The target is a DUF1798 family protein from Pontibacillus.

Target sequence: MNGLESTVQQLSLEMKEQVDTLYDRFFSQEGKPEVNDRTFFTYMKEETNPIFDLNNRWAGAVEEFLAAYPGGPVYPPQIKNTKENMELVILHSYYIDVPKKRYMELYQSIHYVVNQVLDKYVEVQGSNQ

Starting minibinder: SPDEELMARLERMIENPEEVTEEEISEFAAELRRGIPSDKEGVEAVQKFWDFLDEVDEIEAAQ

Predicted complex (target, then binder):
């Protein structure tokens, strides 16, 4: 197993864990802080920067992986779209208002694509044995 | 459009960060929280606003 394939698996599993944590935050129904001063924005930035970094690293690794192993069933445009959907879910979990139905659509879309990447990884891993 | 107005306000704040008051920051933050029609512009606006807040912090730290 080369380093790219192991990295794609690791980052994809981390993406699933993080999107589930964001989901729990969004649906907790615990009071959200009033956003009336800069201290809250510093908090949000510190909390979300590692998640944005993970998302960037995931998208980059997967795009490289799909270039090396073309032919679907997951394709680069879906990765770009998922990266954008994850950015939205991060912001909706911390700051920007959104209807619950829209949040769920983004959440489900992210899991769908990440699972397809993991399925592709399993297929590639089996073929290389 | 409302998205263009929001982005124009942000650009004016970015152009003169030393002149922006805490009240203006708080009012913009509340407006941005309510969202804008375009998901892509919403993400861009938040990222630019966070960068602007870093610049304000740097200016204040230099004083």
């Amino acid at each position: 197993m080369n380093g790219l394939e192991s990295t794609v698996q690791q980052l994809s599993l981390e993406m699933k864990e993080q999107v589930d944590t964001l989901y729990d935050r969004f649906f907790s129904q615990e009071g959200k802080p009033e956003v009336n001063d800069r201290t809250f924005f510093t908090y949000m930035k510190e909390e979300t920067n590692p998640i944005f970094d993970l998302n960037n690293r995931w998208a980059g690794a997967v795009e490289e992986f799909l270039a090396a192993y073309p032919g679907g069933p997951v394709y680069p445009p879906q990765i770009k779209n998922t990266k954008e959907n994850m950015e939205l879910v991060i912001l909706h979990s911390y700051y920007i208002d959104v209807p619950k139905k829209r949040y769920m659509e983004l959440y489900q879309s992210i899991h769908y694509v990440v699972n397809q990447v993991l399925d592709k990884y399993v297929e590639v891993q089996g073929s290389n044995q | 459009s409302p998205d263009e107005e929001l982005m124009a306000r942000l650009e004016r704040m970015i152009e003169n960060p030393e002149e922006v008051t805490e009240e203006e920051i708080s009012e913009f933050a509340a407006e941005l929280r309510r969202g804008i029609p375009s998901d892509k512009e919403g993400v861009e606006a938040v990222q630019k606003f966070w960068d602007f807040l870093d610049e304000v912090d740097e200016i204040e730290a230099a004083q």

All structures and effects described here come from computation, and none has been measured in an experiment.

The first variant, L32M+V46N, is predicted to strongly destabilize the complex relative to the starting design, our initial baseline. The binder's Leu32, in helix 2, rests against target Tyr95, while its Val46, in helix 3, meets target Leu91, Tyr95 and Ile96. The variant has no reliable docked arrangement. Placing polar asparagine in that greasy patch is a plausible cause, though the methionine may contribute.

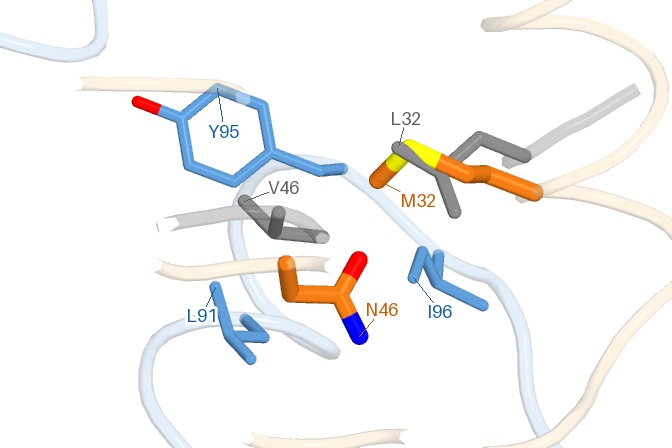
V46N and L32M near target Leu91, Tyr95 and Ile96, with old side chains in gray, new ones in orange and target residues in blue. In every panel, a dashed line is a polar contact in that particular model; the text counts only contacts that most of the models share.

D51P+L53G underperforms badly in silico. The binder's Asp51 only grazes target Lys45, but its Leu53 lies against target Arg38 and Phe41. Glycine removes that side chain, and both glycine and proline tend to disrupt helices. Damage to helix 3 could explain why no dependable binding mode emerges.

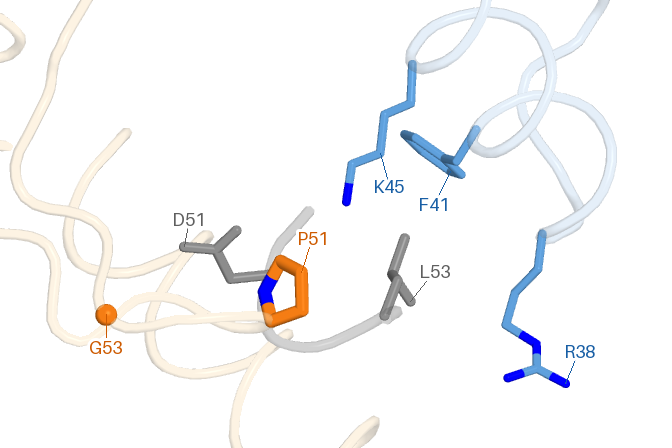
L53G and D51P, laid onto the baseline pose, with target Arg38, Phe41 and Lys45.

E60D is expected to leave affinity about the same. Aspartate is shorter than glutamate but keeps the salt bridge to target Arg38, so either acid seems to serve. Elsewhere, binder Arg33 loses its hydrogen bond to the backbone of target Tyr95. The baseline keeps Glu60.

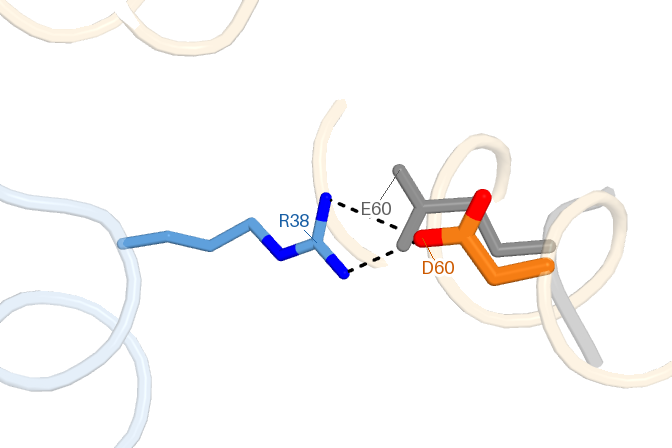
E60D beside target Arg38.

The pair R33N+W50I is expected to hurt. Binder Arg33 forms a salt bridge with target Asp97, touches target Val35 and Tyr95, and hydrogen-bonds to the nearby backbone, whereas asparagine reaches only Tyr95. Binder Trp50 spans target Met44, Lys45, Phe52 and Leu91, of which isoleucine retains just Lys45. Both smaller residues cover less surface, so either could be responsible.

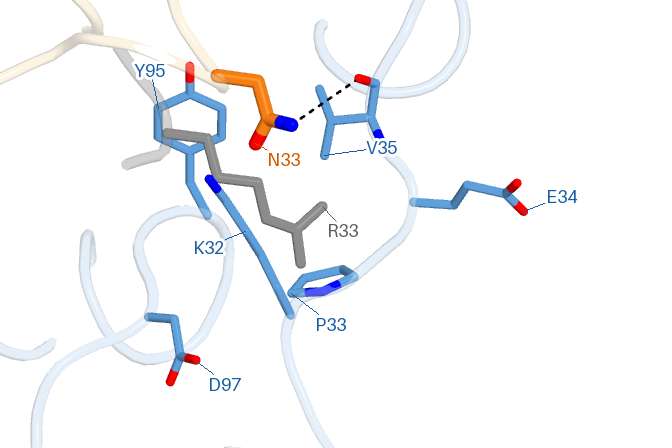
R33N with target residues including Pro33, Val35, Tyr95 and Asp97.

With R33L+G42E+F49I, the expected result is sharply reduced affinity, and the binder cannot be placed with confidence. Leucine lacks the polar tip of binder Arg33, and isoleucine removes the ring that binder Phe49 sets against target Phe41. Glutamate adds bulk and charge at binder Gly42, which had no persistent target contact. These effects cannot be separated.

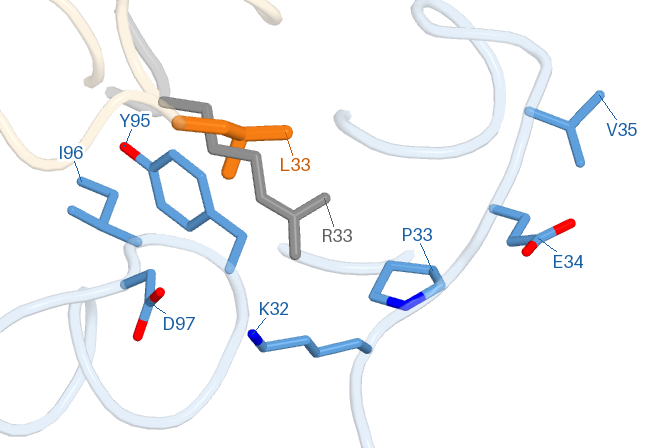
R33L near target Pro33, Val35, Tyr95 and Asp97.

R34K+V46R is predicted to destabilize the complex severely. The first replacement keeps the charge of a binder residue that merely brushes target Asp97. The second puts a long, charged side chain where valine met target Leu91, Tyr95 and Ile96, and no convincing complex results. Together with the asparagine variant, this suggests that binder position 46 should stay nonpolar, although neither replacement was made alone.

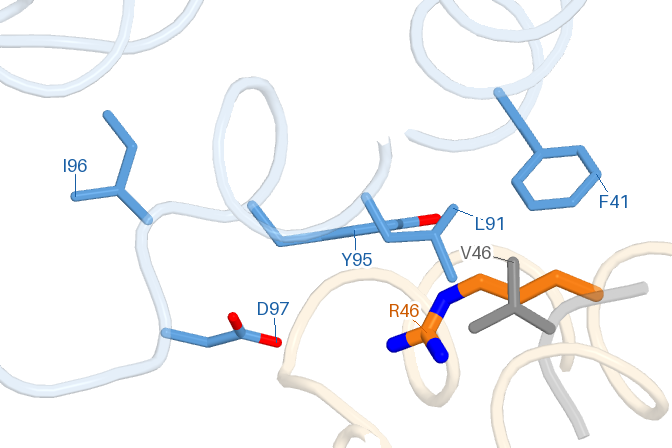
V46R among target Phe41, Leu91, Tyr95, Ile96 and Asp97.

In silico, E22Q+S26Q performs about as well as the baseline, which stays in place. Binder residue 22 trades its salt bridge with target Arg38 for a hydrogen bond. Binder residue 26 now leans on target Asn36 instead of bonding to its backbone, and the salt bridge from binder Arg33 to target Asp97 disappears. These particular polar links appear replaceable.

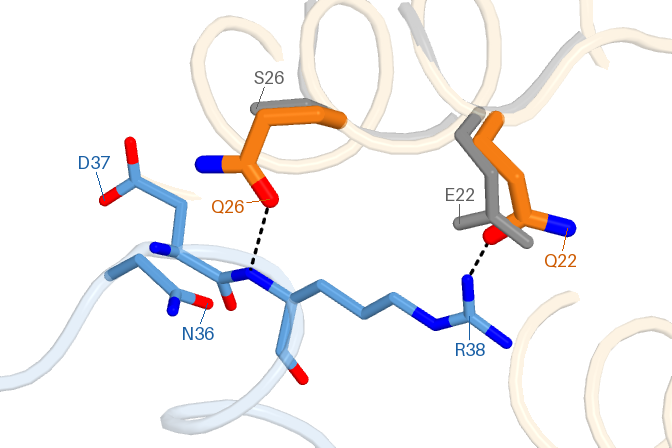
S26Q and E22Q by target Asn36, Asp37 and Arg38, with the old binder laid onto the new pose.

R33I is expected neither to help nor to hurt. The arginine's hydrogen bonds and salt bridge give way to isoleucine packing against target Asn36, Phe40, Phe41 and Tyr95. Nearby, binder Leu32 switches from target Tyr95 to Phe41. New nonpolar contact may offset the lost polar bonds, but the replacement is not kept.

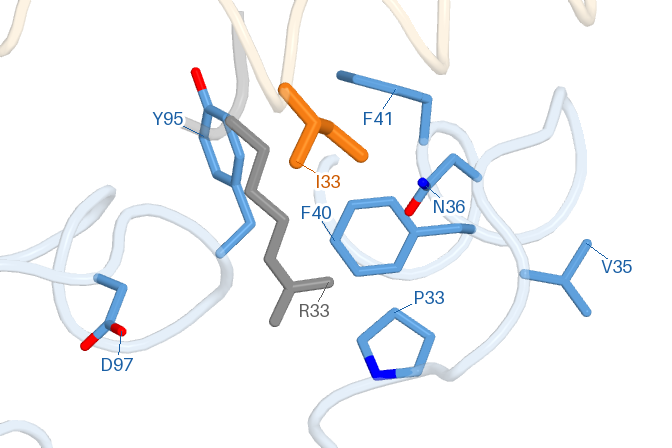
R33I with target Asn36, Phe40, Phe41, Tyr95 and Asp97.

Predicted stability is also little changed by D39Y. In the loop between the binder's helices 2 and 3, Asp39 touches target Leu88 and pairs with target Arg102. Tyrosine gives up the salt bridge, keeps Leu88 and adds target His92 as the binder shifts. It looks like an even trade, and the starting design remains the baseline.

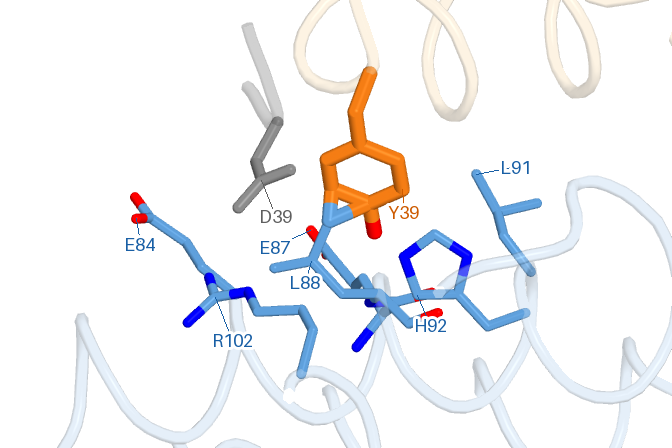
D39Y near target Leu88, His92 and Arg102.

W50F+E55V outperforms the baseline in silico by a wide margin. Where tryptophan reached target Met44, Lys45, Phe52 and Leu91, phenylalanine sits against Phe41, Met44 and Lys45. The binder shifts, giving up hydrogen bonds to target Asn36 and Tyr95, while its Ala29 gains target Asp37 and Arg38 and its Leu32 gains target Phe41. The smaller ring may let the helices settle more snugly. Binder residue 55 has no lasting target contact before or after, but its contribution cannot be excluded. Both replacements enter the baseline.

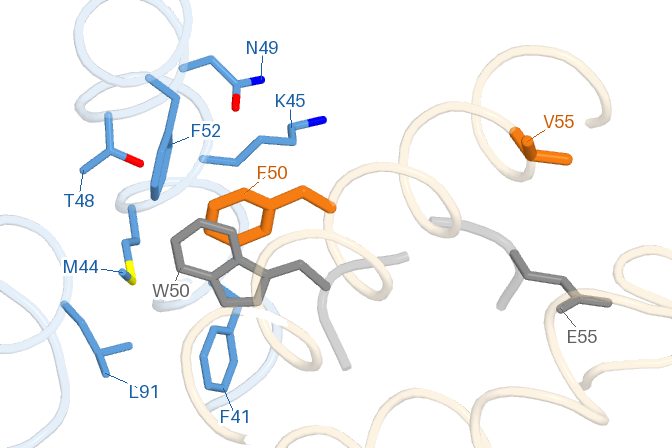
W50F and E55V, with target residues including Phe41, Met44, Lys45 and Phe52.

Against this new baseline, L32S+R33Q is expected to reduce affinity. Binder Leu32 and Arg33 both cover target Phe41 in the baseline, and the arginine also meets target Phe40 and forms a salt bridge with target Asp37. Serine and glutamine instead hydrogen-bond to target Tyr95, with glutamine also engaging target Asn36. Those bonds apparently do not repay the lost packing and charge pairing.

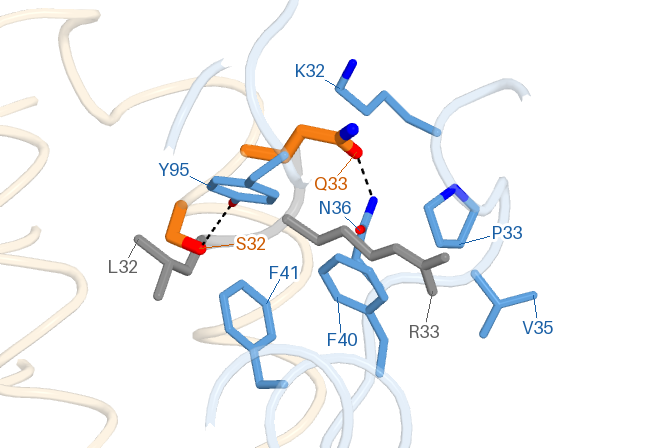
R33Q and L32S near target Asn36, Phe40, Phe41 and Tyr95.

P2I+S26N+D57E is predicted to stabilize the complex. Binder Ser26 has no regular partner in the baseline, whereas asparagine reaches the backbone of target Arg38 with a hydrogen bond. Binder Glu57 preserves the aspartate's salt bridge to target Lys45, despite approaching the like charge of target Glu46. Binder residue 2 makes no consistent contact in either form. The new hydrogen bond is an attractive explanation, but it is not tested separately, and all three replacements are carried forward.

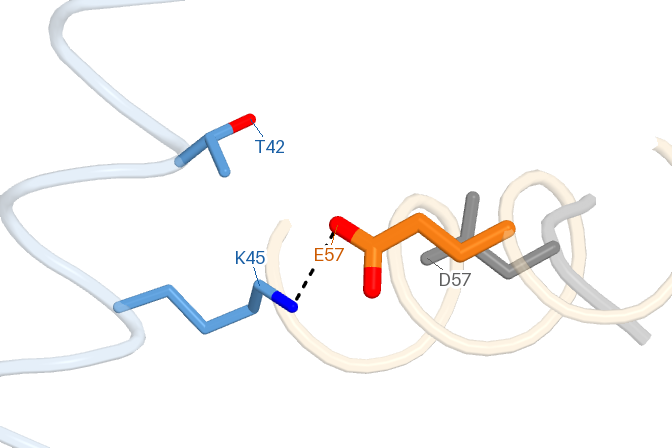
D57E beside target Thr42 and Lys45.

A29V+V56L is expected to hurt considerably. Valine touches the same target residues as binder Ala29, Asp37 and Phe41, and binder Leu56 turns a glancing contact with target Arg38 into real packing. However, Arg38 loses its packing with binder Glu22 and its hydrogen bond from binder Asn26, and binder Arg33 leaves target Phe40. The added bulk may disturb an already close fit.

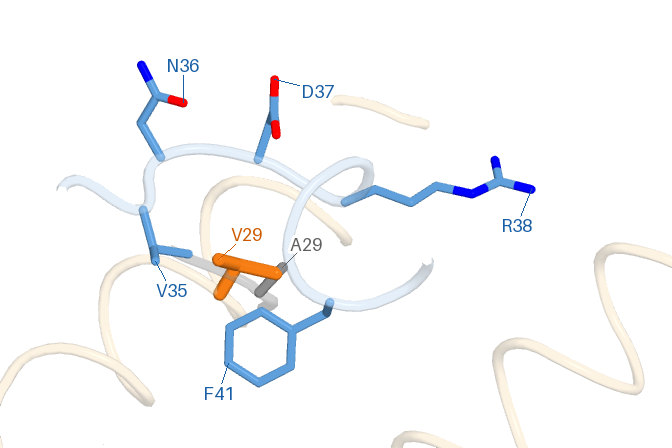
A29V with target Asp37, Arg38 and Phe41.

The variant Q47T+L53E underperforms heavily in silico. Threonine maintains the contact of binder Gln47 with target Phe52. Glutamate, replacing binder Leu53, stays against target Lys45 and hydrogen-bonds to target Thr42, but no longer covers target Phe41. The binder moves, and its Asn26 loses the bond to target Arg38. A charged group is probably a poor substitute for leucine beside that aromatic ring.

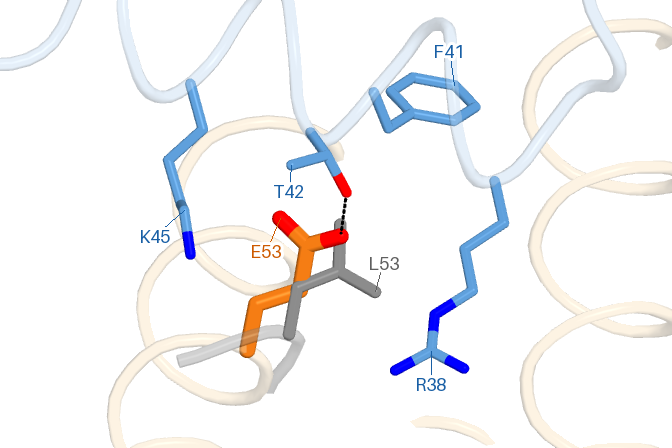
L53E among target Arg38, Phe41, Thr42 and Lys45.

On its own, I25A is expected to reduce affinity. Binder Ile25 lies against target Arg38, which alanine can hardly reach. The binder also loses the salt bridge from its Glu22 and the hydrogen bond from its Asn26 to that same arginine. Arginine has a nonpolar stem beneath its charged tip, and the isoleucine may hold it in position for these polar partners.

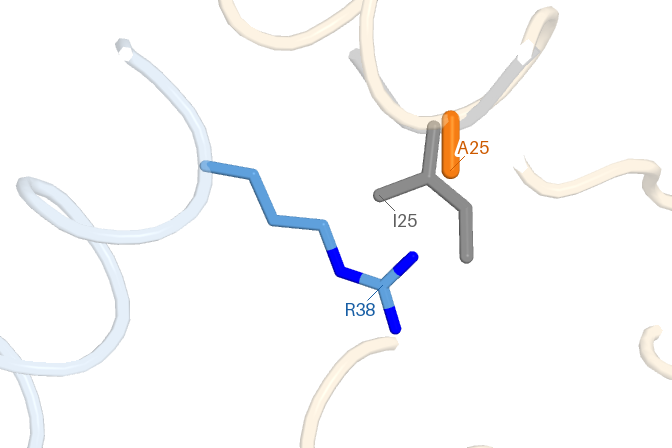
I25A next to target Arg38.

A large destabilization of the complex is predicted for I36L+F50W. Binder residue 36 moves from target Tyr95 to Ile96. The restored tryptophan keeps target Met44 and Lys45, adds target Phe41 and Phe52, and hydrogen-bonds to the Phe41 backbone. Meanwhile, binder Gln47 loses target Phe52, and binder Leu53 and Glu57 lose their hold on target Lys45. The larger ring seems to gain contacts at its neighbors' expense. That fits the earlier W50F result, though each comparison includes a second replacement.

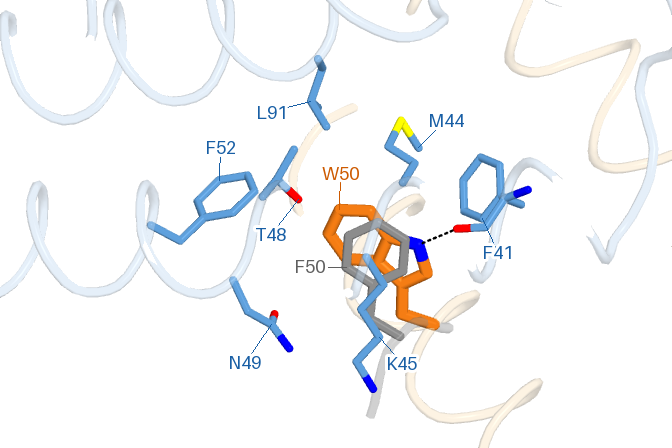
F50W with target Phe41, Met44, Lys45 and Phe52.

E57W+E60Y is expected to reduce affinity greatly. The binder's Glu57 and Glu60 form salt bridges with target Lys45 and Arg38, respectively, and neither aromatic replacement finds a stable contact. Binder Asn26 also loses its hydrogen bond. This end of helix 3 faces positive charges, which acids appear to suit much better than large rings do.

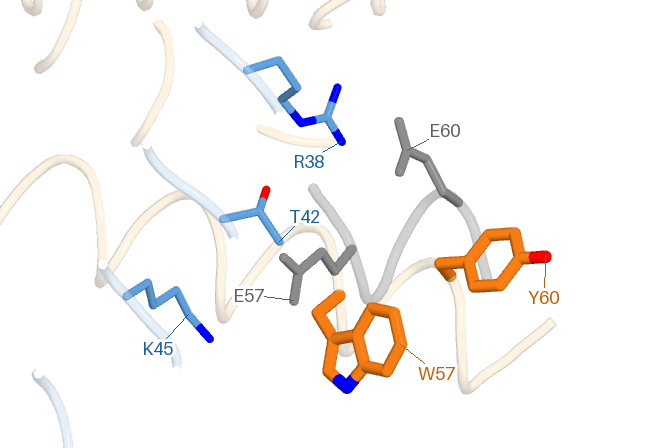
E57W and E60Y with target Arg38, Thr42 and Lys45.

S38V roughly matches the baseline in silico. Ser38, in the binder's loop, only skims target Leu88, His92 and Asp97, while valine nestles against Leu88, Leu91 and His92. Binder Val43 loses target Leu88 in the process, which may cancel the gain. The baseline retains serine.

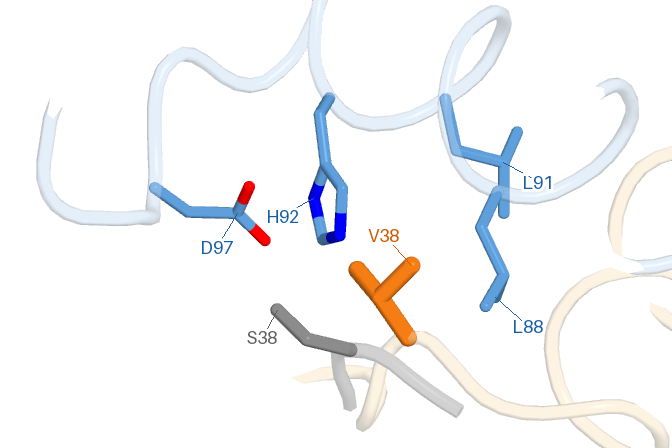
S38V near target Leu88, Leu91, His92 and Asp97.

G35Y is expected to enhance affinity. Both glycine and tyrosine at this binder loop position make only marginal contact with target Tyr95, and binder Leu53 loses its packing against target Lys45. The contacts do not explain the improvement. The replacement joins the baseline.

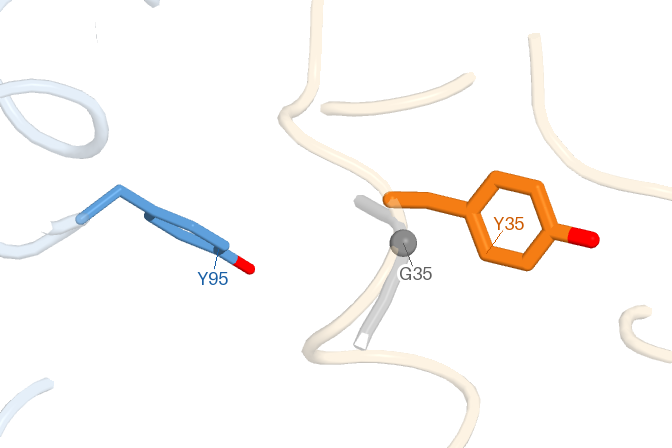
G35Y near target Tyr95.

The best design overall is therefore P2I+S26N+G35Y+W50F+E55V+D57E. It far outperforms the starting design in silico, and its interface is predicted with confidence.

Final sequence: SIDEELMARLERMIENPEEVTEEEINEFAAELRRYIPSDKEGVEAVQKFFDFLDVVEEIEAAQ

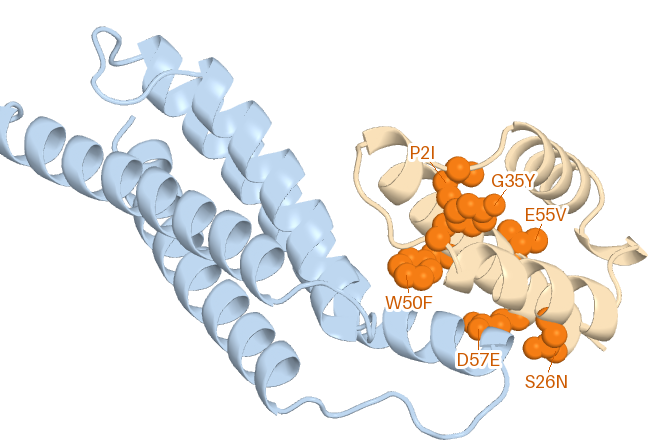
The whole final complex, with the target in pale blue, the binder in pale orange and side chains that differ from the start as orange spheres.

For this target, the predictions favor a nonpolar center with complementary charges alongside. The binder's Ala29, Leu32, Arg33, Phe49, Phe50 and Leu53 surround target Phe41, while its Val43 and Val46 cover target Leu91. Fit seems to matter more than size: the better designs have small alanine at binder position 29 and phenylalanine, rather than tryptophan or isoleucine, at 50. Binder position 33 tolerates isoleucine in the starting design, and tyrosine is preferred to glycine at 35 for reasons that remain unclear.

Beside that center, the favored designs meet target Arg38 and Lys45 with acids at binder positions 22, 54, 57 and 60, although glutamine at 22 is tolerated in the starting design. Target Arg38 also gets nonpolar support from binder Ile25 and a hydrogen bond to its backbone from binder Asn26. With the caution that most replacements were tested in combination, the predictions argue against polar or charged residues at binder positions 32, 46 and 53, helix breakers within helix 3, trimming Ile25, and exchanging the acids at 57 and 60 for aromatic rings.